Engineer: The target is a bacterial peptidase S24/S26A/S26B/S26C domain-containing protein, possibly just one domain of it: MSSAKAEASVDFVLVFLAREGGAWVHAASSSMAPLIQPGDQLRLGALDPASARPGMIVAFRRDGTLIVHRVLGATPAGLVTKGDALVDADAPVSAREIVARVVAIRSPGGRLMDLERRPWPQIGRVLAGVARMRRSNPTAWKALRIPFYLAAVLGR

The starting minibinder has 92 residues: MSDIPEEELRVMAENLVEVLKKARKYYGEDSKFVLERDPYHPDSFALYDENGEFLISIEADATDEEFEEIQEYFKREFEKRGFNVVAINPRR

The two are predicted to dock like this:
Amino acid sequence: MSSAKAEASVDFVLVFLAREGGAWVHAASSSMAPLIQPGDQLRLGALDPASARPGMIVAFRRDGTLIVHRVLGATPAGLVTKGDALVDADAPVSAREIVARVVAIRSPGGRLMDLERRPWPQIGRVLAGVARMRRSNPTAWKALRIPFYLAAVLGR
Amino acid sequence: MSDIPEEELRVMAENLVEVLKKARKYYGEDSKFVLERDPYHPDSFALYDENGEFLISIEADATDEEFEEIQEYFKREFEKRGFNVVAINPRR
Repeated sequence: MSSAKAEASVDFVLVFLAREGGAWVHAASSSMAPLIQPGDQLRLGALDPASARPGMIVAFRRDGTLIVHRVLGATPAGLVTKGDALVDADAPVSAREIVARVVAIRSPGGRLMDLERRPWPQIGRVLAGVARMRRSNPTAWKALRIPFYLAAVLGR
Repeated sequence: MSDIPEEELRVMAENLVEVLKKARKYYGEDSKFVLERDPYHPDSFALYDENGEFLISIEADATDEEFEEIQEYFKREFEKRGFNVVAINPRR
């Protein structure tokens, strides 16, 4: 992963956010599967870091890359985030690291999924709450995710 | 000839010029970039560096016929400002 490419992409996102109110990027990993998969376009919108809420999906910079993960909550050290498909949460995300929120997803040849329309905000809030139980009750975590897995696959 | 309003094309080109100005910071003044139709999202352009690494998507809202005209318009606007951008086959 090129450091120059990653830093350039963040600056490009910031140009489009400032000038057009939004930017499109490709999803490069499966850390947010099944909802976001490699090859999807992600619509990025502006986010005041103080307005981040559990269930939102945020883009933040870390170690020369742009990471797209779900907000689980906040601590005094920053936002707690995690990829939907990952086991562990990220190290806390400072306000300085936050670049944008994901407001829509477009799969190749597929529909636009507007993450600001029902039921996606409610699904996000539930997934954020369920994510905390993965280590303590993995069976319940798995079972509670089945309906949201199906909704994500069918929405694509 | 495309029906895309000329003001929209001008705004897109200006936004892309700002992107290319920032790209020089990271790639150098003589770097080349590729602007082509997004292979996964046919209603968009994708901007790549000369090594083929994806940089950003640009929504175009254009017909198949309009894409070629838009590419030539952007290429001319970028060349006027000294940027080295190549338009290549829109379906790669």

Where do they meet?

Analyst: Every structure and binding effect here is computed, not measured by experiment. The binder's first helix lies against a target helix, covering hydrophobic F12, V15 and F16 between charged D11, R19 and E20. Binder strand 3 pairs with the target backbone at W24, and a binder loop reaches target Q41 and R106 through P108. This design is our reference until another improves on it.

Engineer: Does H41F/F83L make the binder stick better?

Analyst: No, predicted binding stays roughly where it was, so the reference stands. In the binder loop, H41 hydrogen bonds to the backbone of target G39 and Q41. Phenylalanine gives up those bonds while extending the packing to target R106, and binder S44 loses its bond to target Q41. Gains and losses may cancel. Binder position 83 makes no lasting contact either way.

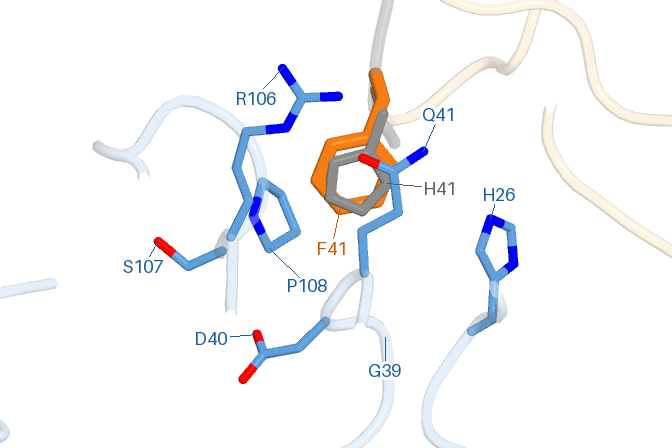
Binder H41F near target G39, Q41 and R106, with the old side chain gray, the new one orange and target residues blue. In every panel, a dashed line is a polar contact in that particular model; a bond that most other predictions lack is treated as absent in the text.

Engineer: Following A23L/E53I, how does the binder compare with the reference?

Analyst: It is predicted to bind worse. Binder A23, in the first helix, sits against target F12, while loop residue E53 touches target K5. Leucine may crowd the helices, and isoleucine removes a negative charge near a lysine, but the variant cannot be placed reliably enough to tell.

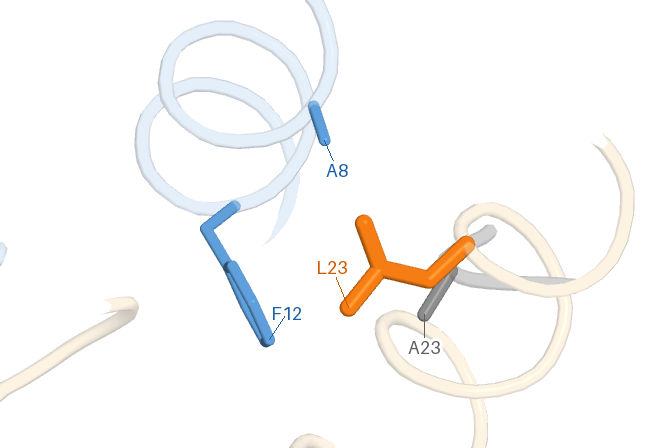
Binder A23L beside target A8 and F12.

Engineer: If K22M/L55E were made, would binding suffer?

Analyst: Yes, predicted binding suffers badly. Binder K22 lies along target D11, F12 and V15, and L55 on binder strand 3 also meets that F12. The new arrangement is uncertain. Burying a carboxylate against an aromatic ring is plausibly costly, as is losing the positive charge near target D11.

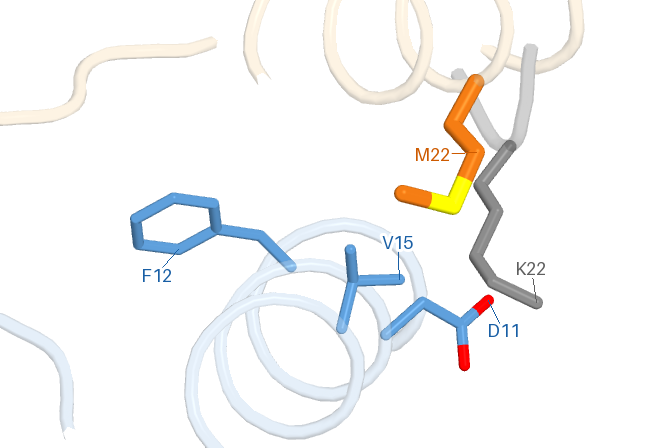
Binder K22M with target D11, F12 and V15.

Engineer: What's L55I/S57E likely to do to binding?

Analyst: Diminish it sharply, according to the prediction. In the reference, binder L55 touches target F12, while S57 pairs backbones with target W24 and hydrogen bonds to target H26 and Q41. No dependable pose emerges afterward. Glutamate may be too long for the serine's place, though isoleucine's branching could also matter.

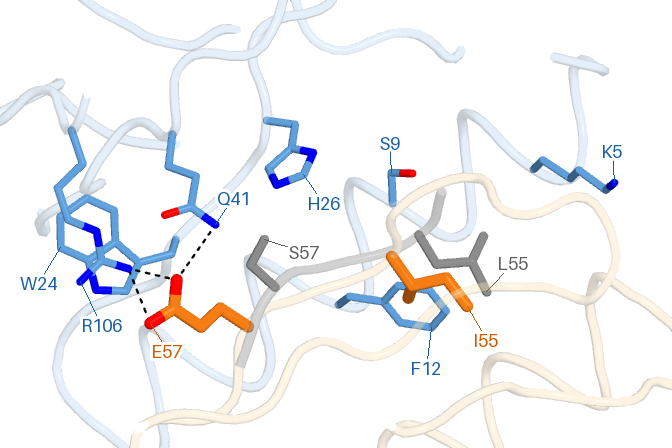
Binder L55I/S57E among target F12, W24, H26 and Q41.

Engineer: Does N15W/E18Y give a tighter hold?

Analyst: No, it makes modelled binding much worse. On the binder helix, N15 hydrogen bonds to target R19 and E20, and E18 rests against that arginine. The variant's contacts are unresolved, but two bulky aromatics probably suit this charged end of the target helix poorly.

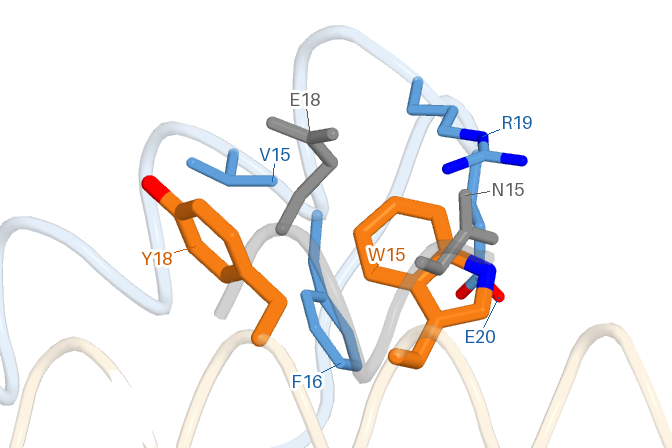
Binder N15W/E18Y facing target F16, R19 and E20.

Engineer: How does V19L/D38G compare with the reference?

Analyst: It is expected to bind worse. Binder V19 nestles among target F12, V15 and F16, and binder loop residue D38 hydrogen bonds to target H26. Leucine might overfill the space, while glycine removes the bonding side chain and may loosen the loop. There is no trustworthy structure to settle it.

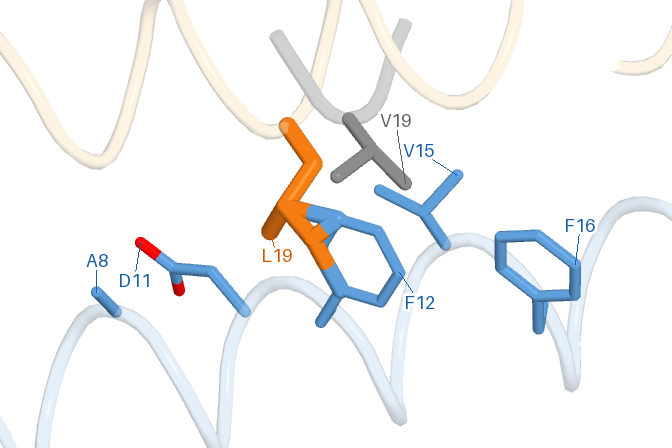
Binder V19L against target F12, V15 and F16.

Engineer: Would binding suffer with F54E/I58K?

Analyst: No, predicted binding actually improves greatly, and this becomes the reference. Binder loop residue F54 leans on target V25 and H26, whereas glutamate hydrogen bonds to that histidine. On strand 3, I58 only grazes target F16, but lysine packs against it and forms a salt bridge with target E20. Binder L16 also gains contact with target F16, while binder D38 loses its bond to target H26. The new charge pair is an attractive explanation, though this step does not separate the replacements.

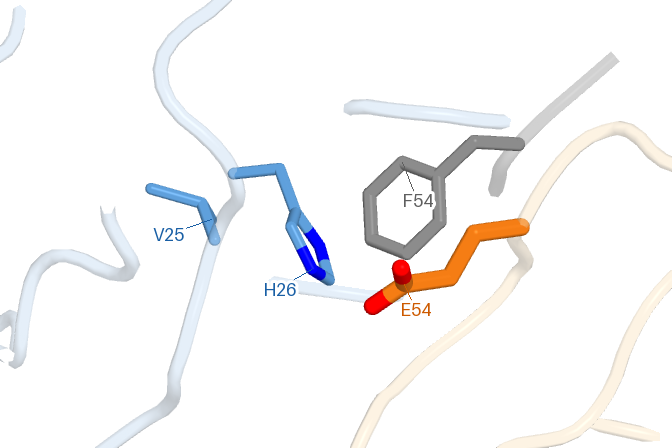
Binder F54E beside target V25 and H26.

Engineer: What is L16T/V19L likely to do on that background?

Analyst: Weaken predicted binding severely. Both binder helix residues touch target F16, and V19 also meets target F12 and V15. The variant has no clear placement, but threonine offers less hydrophobic surface and leucine needs more room. V19L has now appeared in two losing pairs, which casts suspicion without isolating it.

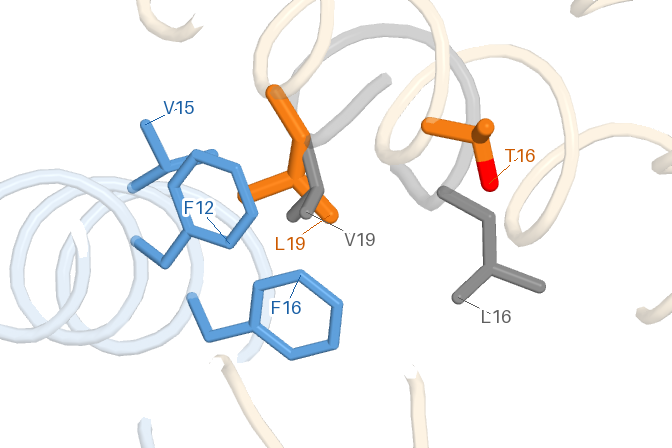
Binder L16T/V19L with target F12, V15 and F16.

Engineer: Does D38E/Y40F make it stick better?

Analyst: No, computed binding is about level, and neither replacement is kept. Binder D38 only brushes target H26 and Q41, while the longer glutamate hydrogen bonds to Q41, with no evident net benefit. Binder position 40 bonds to target G109 backbone to backbone with either ring, so its hydroxyl appears dispensable.

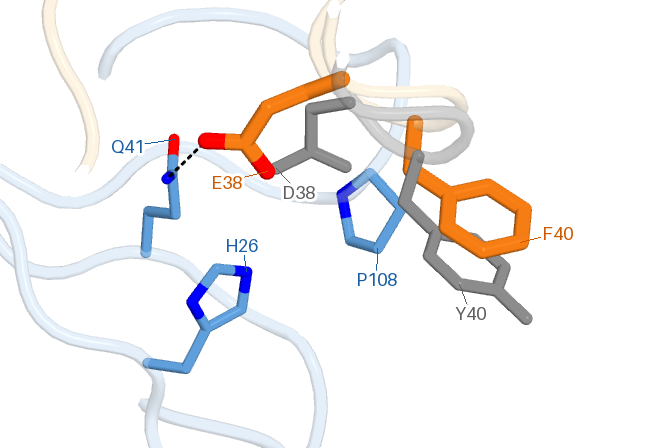
Binder D38E/Y40F near target H26, Q41 and P108.

Engineer: Following E18R/S44Y, how does the binder compare?

Analyst: It binds far worse than the reference in the prediction. Binder position 18 still touches target R19 and adds V15, but now brings like charges together. On binder strand 2, S44 trades a hydrogen bond to target R106 for tyrosine packing against target W24, Q41 and R106. Binder N15 also loses its bond to target R19. Repulsion is a plausible cause, although tyrosine's bulk may contribute.

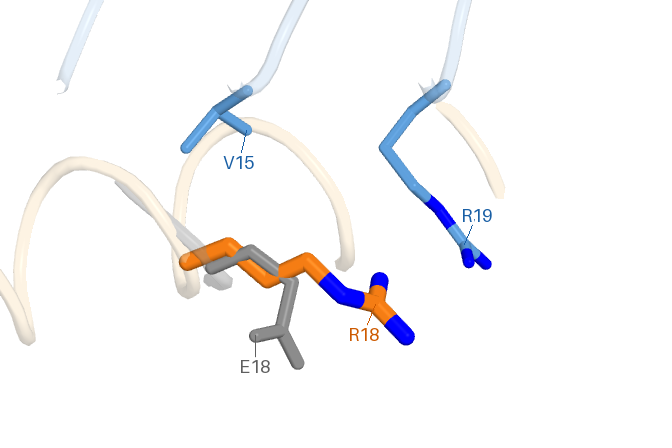
Binder E18R beside target V15 and R19.

Engineer: If H41F/S44M were made, would binding suffer?

Analyst: No, it is predicted to improve by a wide margin, and both replacements join the reference. Binder H41 touches target Q41 and R106 at this point, whereas phenylalanine also covers D40, S107 and P108. Methionine exchanges the serine's bond to target R106 for packing against target W24 and Q41. Binder D38 now bonds to target H26 and Q41 too. H41F brought no gain in its earlier pairing, so methionine or the combination may matter, but the background has also changed.

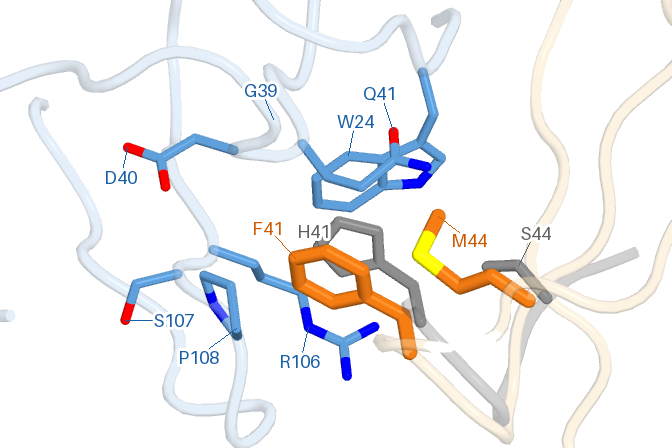
Binder H41F/S44M among target W24, D40, Q41, R106 and P108.

Engineer: What's R10E/E53D likely to do?

Analyst: Likely nothing, as computed, so the reference stays. Binder helix position 10 has no persistent target contact before or after. In the loop, D53 forms a salt bridge with target K5 that E53 lacks. An exposed charge pair may barely repay the cost of displacing water.

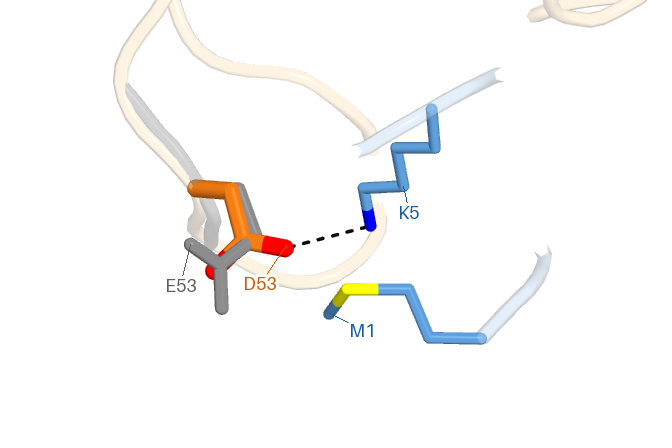
Binder E53D near target M1 and K5.

Engineer: Does E18L/A23L strengthen binding?

Analyst: No, predicted binding becomes much worse. Binder L18 still meets target R19, but without a complementary charge. L23 keeps alanine's contact with target F12 and adds A8. Other contacts appear, yet binder N15, V19 and K22 lose their packing against target E20, F16 and F12, respectively. The larger residue at 23 may shift the helix, which would fit the earlier loss involving A23L.

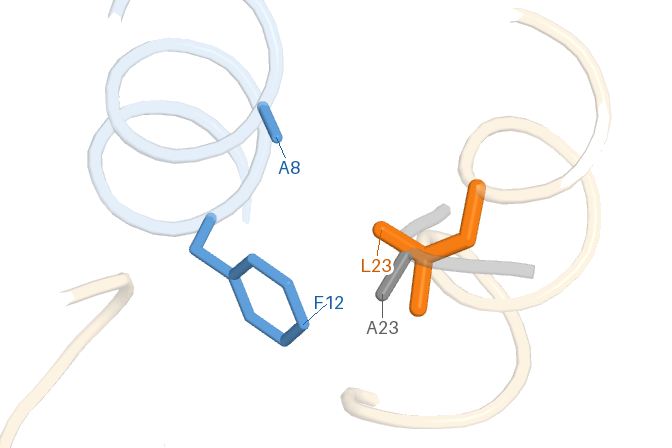
Binder A23L against target A8 and F12.

Engineer: How does Y26K/M44V compare with the reference?

Analyst: It is modelled to bind far worse. On the binder helix, Y26 lies over target E7, A8 and D11 and hydrogen bonds to D11, while binder M44 meets target W24 and Q41. The variant's position is doubtful. Lysine may be a poor substitute for the ring despite the nearby acids, and valine may lack methionine's reach.

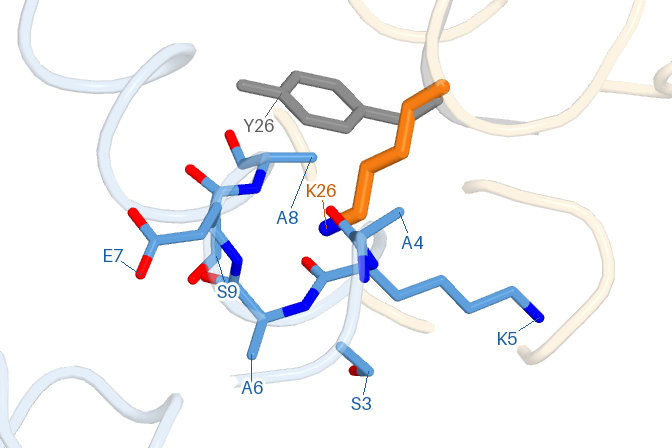
Binder Y26K, overlaid on the earlier design's pose, near target A4, E7 and A8.

Engineer: Would Y27F/D43L hurt binding?

Analyst: Yes, binding is expected to suffer. Binder helix residue Y27 touches target K5, whereas phenylalanine meets target A8 and F12. In the binder loop, D43 forms a salt bridge with target R106, and leucine finds no steady partner. Binder E59 also loses contact with target W24. The missing charge pair may outweigh the new packing.

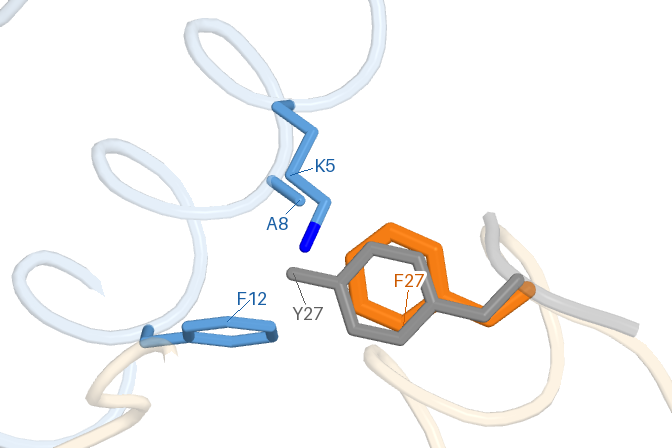
Binder Y27F with target K5, A8 and F12.

Engineer: What is M44Q/E54F likely to do?

Analyst: Very little to predicted binding, and it is not kept. Like methionine, binder Q44 lies against target W24, and it hydrogen bonds to target Q41. Restoring binder F54 keeps packing with target H26 but removes the hydrogen bonds to it. Binder K58 regains contact with target F16, while S57 loses its backbone pairing with target W24. Neither M44 nor E54 seems indispensable, though opposing effects could cancel.

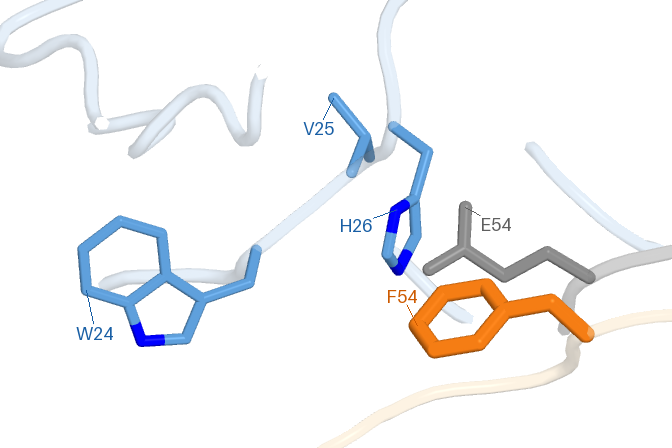
Binder E54F beside target W24, V25 and H26.

Engineer: Which design comes out best overall?

Analyst: The one carrying H41F/S44M/F54E/I58K, predicted to bind far better than the start, with a confidently modelled interface: MSDIPEEELRVMAENLVEVLKKARKYYGEDSKFVLERDPYFPDMFALYDENGEELISKEADATDEEFEEIQEYFKREFEKRGFNVVAINPRR

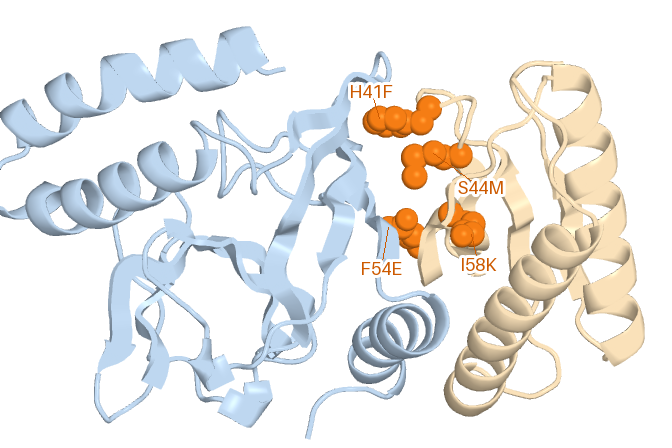
The final complex, with the target pale blue, the binder pale orange and the H41F/S44M/F54E/I58K side chains as orange spheres.

Engineer: What does this target want from a binder?

Analyst: The predictions favor a close hydrophobic fit around target F12, V15 and F16, supplied by binder L16, L55 and I56 with compact V19 and A23. Around that patch they favor polar partners: binder Y26 for target D11, N15 for target R19 and E20, and K58 for target E20.

Along the target's strands and loop, they favor small S57 beside target W24, aromatic F41 against target R106 through P108, and acidic D43 near target R106. A flexible, unbranched side chain seems to suit binder position 44, with M44 plus E54 comparable to Q44 plus F54.

Because the replacements come in pairs, individual preferences remain inferences. The predictions argue against enlarging binder 19 or 23, putting aromatics at 15 and 18, placing positive charge beside target R19, introducing glutamate at binder 55 or 57, and giving up binder Y26 or D43.